# Designing a minibinder against a bacterial lipoyl-binding domain-containing protein

Target sequence: MFVDVTVPQFAEGATRIKLNRWLCAVGDQVAEAQEIAEATTDKIAVSIEAPAAGRLAEILIEPGEAVSVGQAIGRIETT

Starting binder, 85 residues in three helices: SNEEEEIEALIEESKRLSTGLFRDIQFLKRAGEDDLQKEAQGYMNELVKGAEKIDEGYDEMLKLVDSLKKKLAELDKIVEEIKAR

Here is the predicted structure of the unmutated complex.
């Protein structure tokens, strides 16, 4: 079973968001709410948390790439 | 320059604040602390809005400087004509 890691709506009307980095790698076990990636704008940074415990199975977006709120950036394999 | 260093430091502090604020927002949401979560979200919204106002101000100043360069060139031409009288 897979769960998407998505870019959160950290503020109203957030735009020009980039994926800054991944804090873990494909194959890593992650806990629910563990910080696993970072998104930034020019002046704002937020950590993206794992939506569920499991293994980071896929990275869909590489560091430096533009992203939008709600966009899937990776997948966690639960169970 | 000192101003450039101060601006870079402010941006770094903004990123530290937004990271901490959003971490707290997400925790408060999970904890069911709705009033505190909304308060923290308000602070996050203020920070993001402030950051966007800085960008807008910079863009407006760039446009103003471009416009005034043209006007000064026109004025300087008139001044030279007056000097030649």
């Amino acid at each position: 079973m897979f769960v998407d890691v998505t870019v959160p709506q950290f503020a109203e009307g957030a735009t020009r968001i980039k994926l800054n980095r991944w804090l873990c790698a494909v194959g890593d076990q992650v806990a629910e709410a563990q910080e696993i990636a970072e998104a930034t704008t020019d002046k704002i940074a937020v950590s993206i948390e794992a939506p569920a415990a499991g293994r980071l199975a896929e990275i869909l977006i590489e560091p430096g790439e533009a992203v939008s709120v709600g966009q899937a950036i990776g997948r966690i394999e639960t169970t | 320059s000192n101003e450039e260093e101060e601006i870079e430091a402010l941006i770094e502090e903004s990123k530290r604040l937004s990271t901490g604020l959003f971490r707290d927002i997400q925790f408060l949401k999970r904890a069911g602390e709705d009033d505190l979560q909304k308060e923290a979200q308000g602070y996050m919204n203020e920070l993001v809005k402030g950051a966007e106002k800085i960008d807008e101000g910079y863009d407006e100043m760039l446009k103003l400087v471009d416009s005034l360069k043209k006007k000064l060139a026109e004025l300087d031409k008139i001044v030279e004509e007056i000097k030649a009288r």

The site centres on the target's Ala45–Val46 strand segment and the preceding loop residues Lys43 and Ile44. Target Pro8 and Phe10 extend the nonpolar surface, while Glu35 and Glu49 supply negative charge. The binder meets this site with helices 1 and 2.

All structures and effects described here are predicted, and none is measured. Each variant is built on, and compared with, the best design so far, called the template.

## 1. Thr19Ile

Thr19Ile seems not to matter for predicted binding. This helix 1 position keeps its backbone-to-backbone hydrogen bond with target Ala45, but trades the hydroxyl's bond for nonpolar contact with Ala45 and Val46. Loss and gain may cancel, and the template stays.

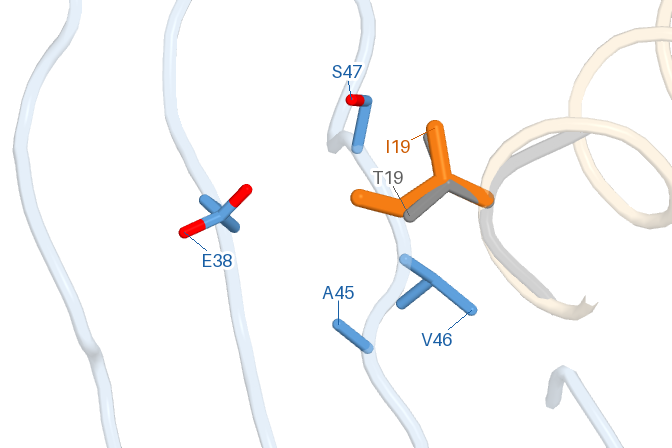
Thr19Ile, with the old side chain in gray, the new in orange, and target Glu38, Ala45, Val46 and Ser47 in blue. Here and below, any dashes link polar atoms that lie close in one sampled model; the text follows the consensus of the predictions, so the two can differ.

## 2. Met44Phe

Against the template, the Met44Phe variant ranks lower for predicted binding. Met44, on helix 2, rests against target Phe10. A rigid ring may fit these surroundings less easily than flexible methionine, but the variant yields no reliable bound structure to confirm this. Met44 stays.

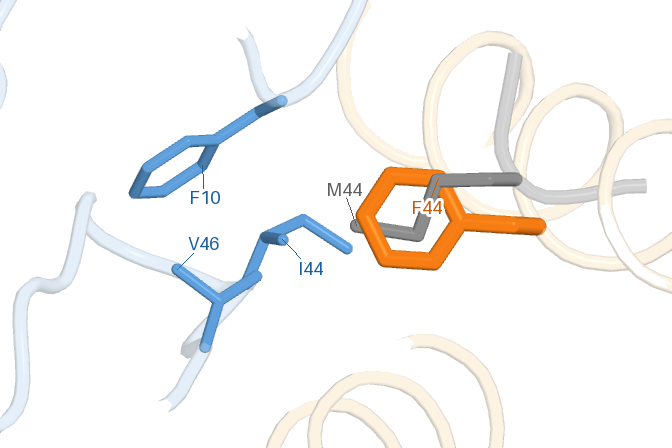
Met44Phe beside target Phe10, Ile44 and Val46.

## 3. Gln26Thr, Met44Phe and Lys70Ala

With Gln26Thr, Met44Phe and Lys70Ala, the binder's predicted affinity falls. Gln26 on helix 1 hydrogen-bonds to target Glu49, which shorter threonine may not reach, while Lys70 on helix 3 has no lasting target contact. The variant's placement is uncertain, and Met44Phe is already unfavorable alone, so the other two cannot be judged. None is kept.

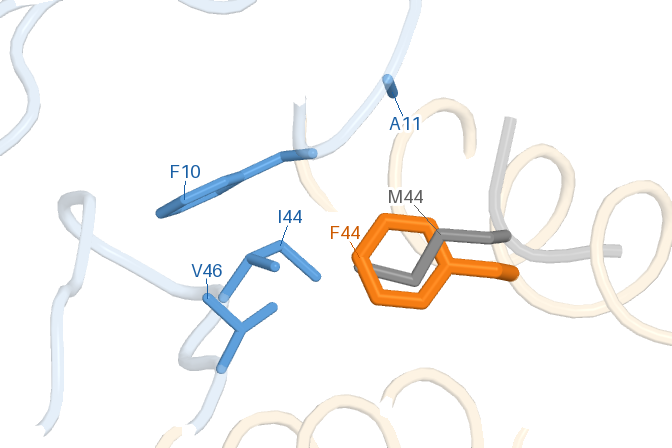
Met44Phe with target Phe10, Ala11, Ile44 and Val46.

## 4. Arg23Tyr and Arg30Ser

With Arg23Tyr and Arg30Ser, the modelled grip on the target is far looser. In the template, these helix 1 arginines form salt bridges: Arg23 with target Glu35, and Arg30 with target Glu49 while also touching Ala33. No dependable complex emerges, but removing both positive charges opposite these acids is a likely cause. The arginines stay.

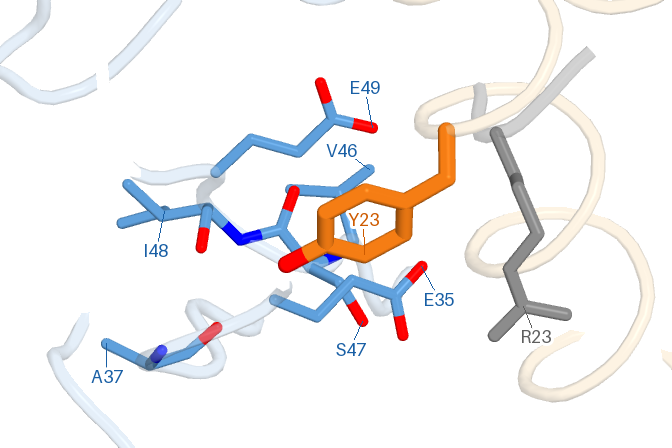
Arg23Tyr overlaid on the template's pose, near target Glu35, Ser47 and Glu49.

## 5. Arg23Phe, Asn45Lys and Leu47Val

Predicted binding after Arg23Phe, Asn45Lys and Leu47Val is much weaker. Phenylalanine cannot replace the salt bridge to target Glu35. On helix 2, Leu47 leans on target Ile44, which valine may be too short to do, and Asn45 only grazes target Phe10, Ala11 and Glu12. The new contacts are unresolved and the causes cannot be separated, so the template stands with no single culprit identified.

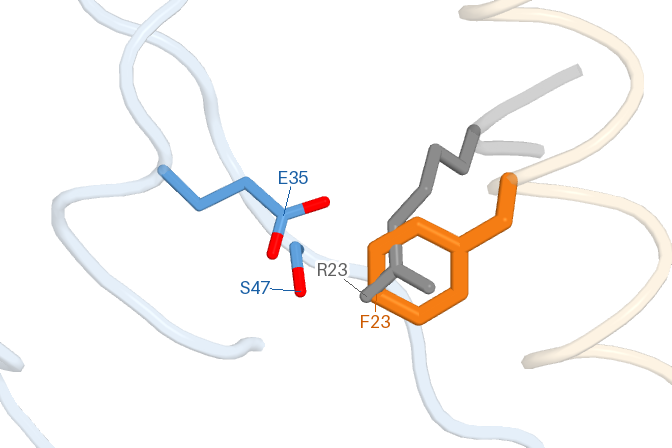
Arg23Phe overlaid on the template's pose, near target Glu35 and Ser47.

## 6. Gln41Arg

The Gln41Arg variant is predicted to associate about as readily as the template. The hydrogen bond from this helix 2 position moves from the backbone of target Phe10 to that of Gln9, plausibly an even exchange. Binder Asp55 loses its salt bridge to target Lys43, but also its proximity to the like charge of target Asp42. The substitution is not kept.

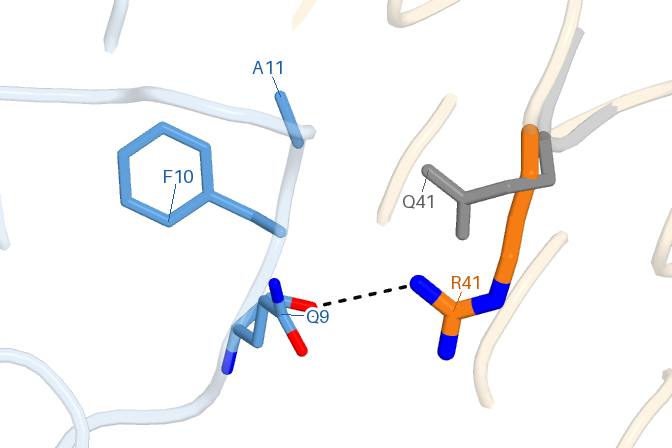
Gln41Arg beside target Gln9, Phe10 and Ala11.

## 7. Ser14Thr, Thr19Ile and Asn45Asp

Together, Ser14Thr, Thr19Ile and Asn45Asp seem to help predicted binding greatly. On helix 1, Ser14 hydrogen-bonds to the backbone of target Lys43, whereas Thr14 only brushes Lys43 and Ile44. Binder Ile19 keeps the backbone bond to target Ala45 and packs against it, and binder Asp45 just reaches target Ala11. Binder Asp55 again parts from target Asp42 and Lys43.

These contacts do not explain so large a gain. Thr19Ile alone is neutral, which points to the other substitutions or to the combination. All three enter the template.

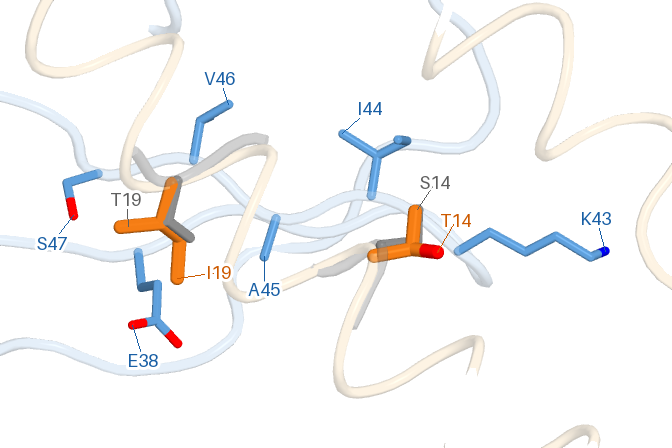
Thr19Ile and Ser14Thr along target Lys43, Ile44, Ala45 and Val46.

## 8. Ser18Ile and Arg30His

Compared with the template, the variant carrying Ser18Ile and Arg30His ranks far lower for predicted binding. Ser18 on helix 1 sits against target Ile44 and hydrogen-bonds to the backbone of target Ala45. Isoleucine adds bulk and lacks the hydroxyl, while shorter, mostly neutral histidine is a poor salt-bridge partner for target Glu49. Either could be responsible, and the variant cannot be placed with confidence. Both are dropped.

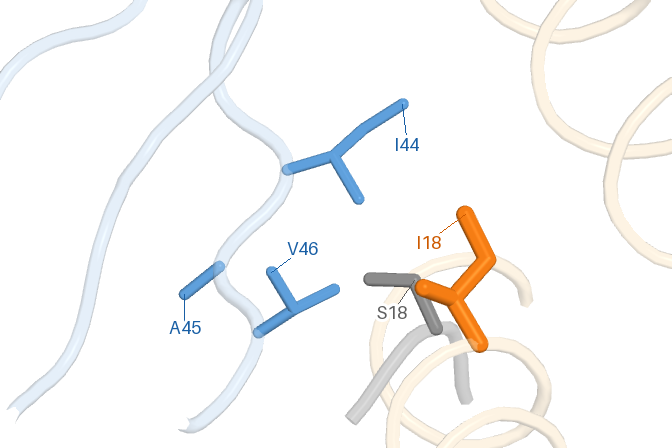
Ser18Ile beside target Ile44, Ala45 and Val46.

## 9. Phe22Tyr and Met44Phe

When the binder takes Phe22Tyr and Met44Phe, its computed affinity rises. Tyr22 on helix 1 preserves the ring's contacts with target Pro8, Phe10 and Val46, and Phe44 reaches target Val46 as well as Phe10. Elsewhere, binder Lys15 gains a hydrogen bond to target Thr40 and binder Arg23 settles against target Glu35, while binder Gln41 loses its bond to target Phe10.

The two rings may cover the nonpolar patch better together. Since Met44Phe alone is unfavorable in the starting design, its effect may depend on Tyr22 or on the substitutions from variant 7. This variant becomes the template.

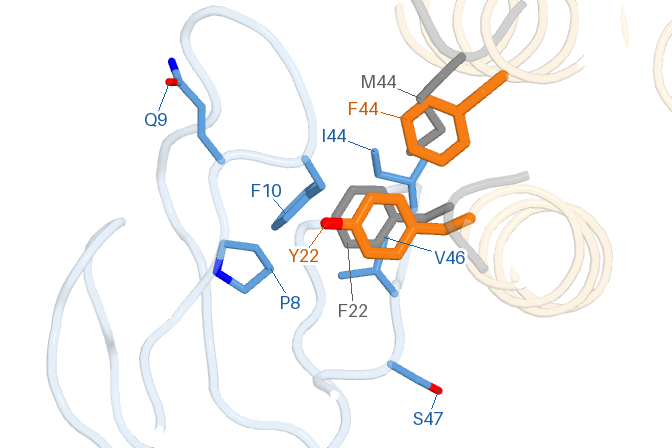
Phe22Tyr and Met44Phe with target Pro8, Phe10, Ile44 and Val46.

## 10. Met61His

The Met61His variant's modelled grip is tighter than before. Neither side chain at this helix 3 position makes sustained contact with the target. Binder Lys15 gains a hydrogen bond to the backbone of target Thr41, and binder Gln26 loses its bond to target Glu49. The effect is presumably indirect, by a route the contacts do not reveal. His61 is carried forward.

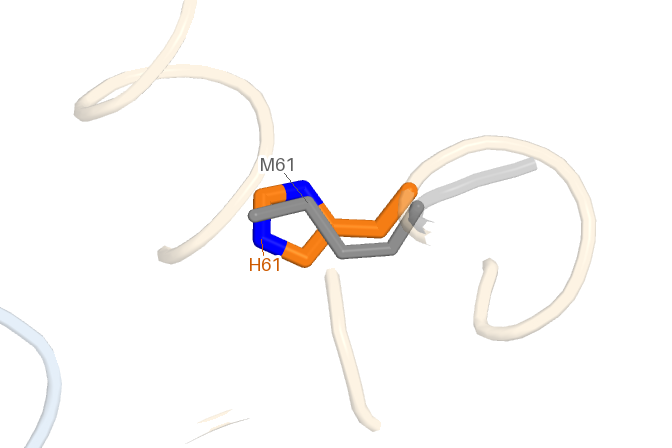
Met61His, with no target residue near enough to draw.

## 11. Ala40Phe

Expected binding after Ala40Phe is about the same. This helix 2 position does not engage the target with either side chain. Binder Lys15 loses its bond to target Thr41 and binder Arg23 its salt bridge to target Glu35, suggesting that neither interaction is indispensable. The template keeps Ala40.

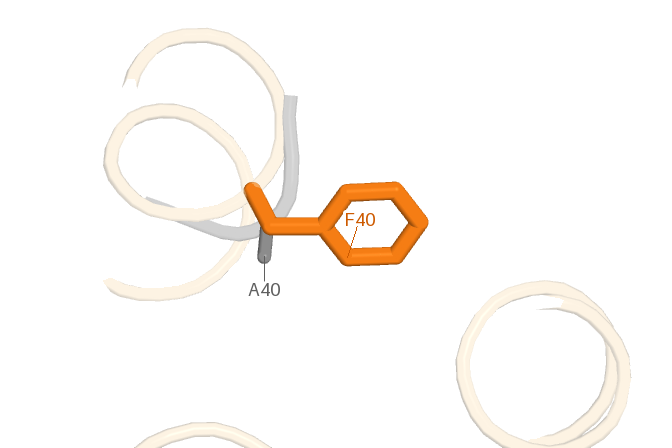
Ala40Phe, with no target residue in drawing range.

## 12. Ser18Tyr and Arg30Tyr

The variant with Ser18Tyr and Arg30Tyr is predicted to associate far less readily. A large ring at binder position 18 may crowd target Ile44 and Ala45, and tyrosine at position 30 offers no positive charge to target Glu49. No trustworthy bound structure results. The same positions change together in variant 8, so their separate effects remain unknown. Neither substitution is kept.

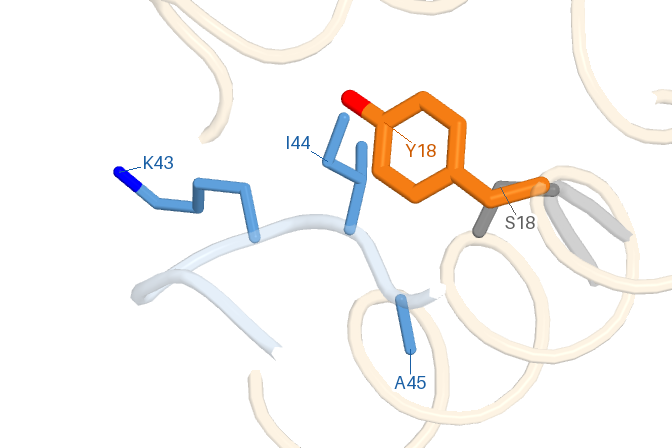
Ser18Tyr overlaid on the template's pose, near target Lys43, Ile44 and Ala45.

## 13. Asp76Glu

Asp76Glu appears to make no real difference to predicted binding. It lengthens a helix 3 side chain while preserving its charge, and neither version has a steady partner on the target, which probably accounts for the result. The template is unchanged.

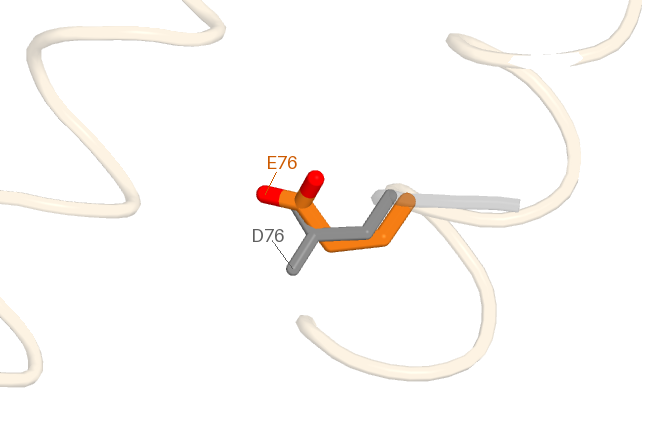
Asp76Glu, with no target residue close enough to show.

## 14. Lys15Tyr and Tyr22Asn

Set against the template, the variant with Lys15Tyr and Tyr22Asn ranks much lower for computed binding. On helix 1, Tyr15 still lies against target Lys43, Ile44 and Ala45, but lacks lysine's hydrogen bonds to target Thr40 and Thr41. Binder Asn22 touches target Val46 and bonds to the backbone of Ser47, but gives up target Pro8 and Phe10.

New contacts from binder Gln26 to target Ser47 and binder Phe44 to target Ala11 apparently fail to compensate. The lost bonds and lost aromatic cover may both contribute, and the template stays.

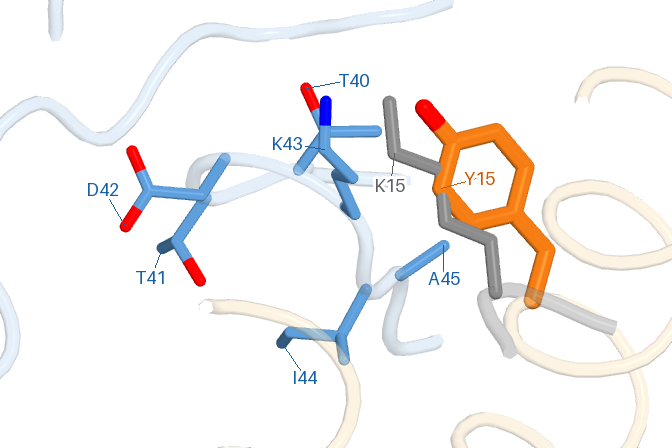
Lys15Tyr beside the target stretch from Thr40 to Ala45.

## 15. Ser18Arg and Ile19Thr

With Ser18Arg and Ile19Thr introduced, predicted affinity falls sharply. Arginine puts a long, charged side chain where serine fits against target Ile44 and Ala45, and threonine offers less nonpolar surface to target Ala45 and Val46. The bound arrangement is uncertain. Threonine and isoleucine perform alike in variant 1, so crowding at position 18 is the likelier cause, though it is not isolated. Both substitutions are discarded.

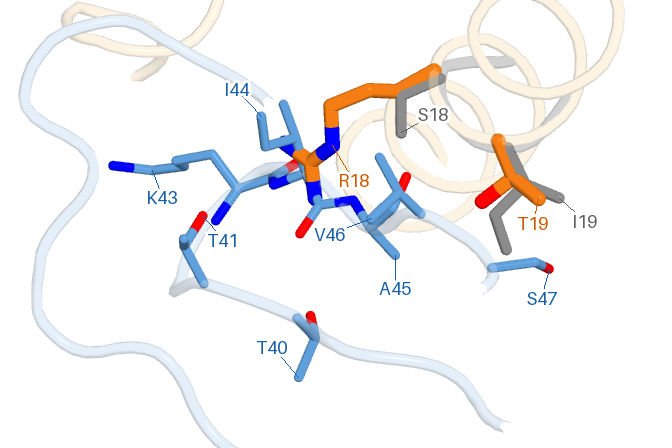
Ile19Thr and Ser18Arg overlaid on the template's pose, near target Lys43, Ile44, Ala45 and Val46.

## 16. Lys15Glu

The Lys15Glu variant's predicted grip is looser than before. Glutamate still touches target Lys43 and Ala45, but loses target Ile44 and the hydrogen bonds to Thr40 and Thr41. Unlike lysine's ammonium group, a carboxylate cannot donate hydrogen bonds, and it may also be repelled by this acidic target. Binder Gln26 regains its bond to target Glu49, apparently without making up the loss. Lys15 stays.

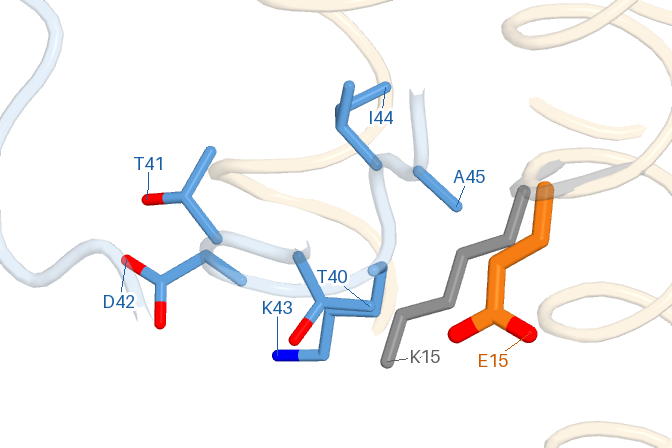
Lys15Glu beside the target stretch from Thr40 to Ala45.

## The final design and what the target favors

Variant 10 is the best overall, combining Ser14Thr, Thr19Ile, Phe22Tyr, Met44Phe, Asn45Asp and Met61His. Its predicted binding is far better than the starting design's, and its interface is modelled with confidence.

Final sequence: SNEEEEIEALIEETKRLSIGLYRDIQFLKRAGEDDLQKEAQGYFDELVKGAEKIDEGYDEHLKLVDSLKKKLAELDKIVEEIKAR

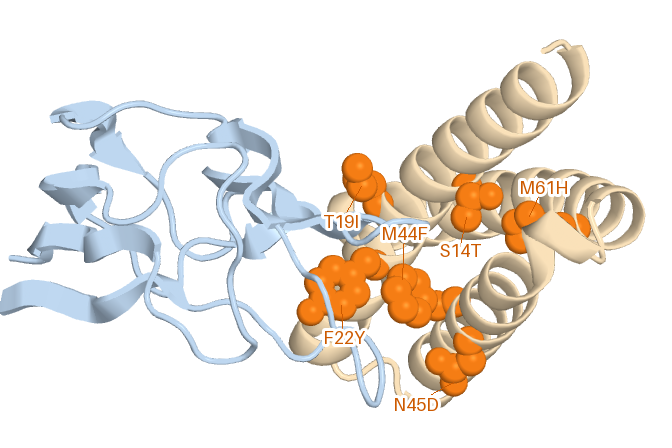
The final complex, with the target in pale blue, the binder in pale orange and side chains that differ from the start as orange spheres.

The predictions favor an interface carried mainly by helix 1. It has a long hydrogen-bond donor, Lys15, at target Thr40 and Thr41, and a small polar Ser18 at the backbone of target Ala45. Binder Ile19 bonds through its own backbone to that same strand, and aromatic Tyr22 covers target Pro8, Phe10 and Val46. The binder's positive Arg23 and Arg30 meet target Glu35 and Glu49.

Nonpolar binder residues complete the surface: Phe44 on target Val46, Val48 on target Ile44, and Ile11, Ala51 and Ile54 around target Lys43. Phenylalanine at position 44 appears in a favored design only alongside other substitutions.

The predictions argue against glutamate at binder position 15. On the evidence of combined substitutions only, they also disfavor bulk at 18, loss of the ring at 22, and uncharged replacements for the arginines at 23 and 30.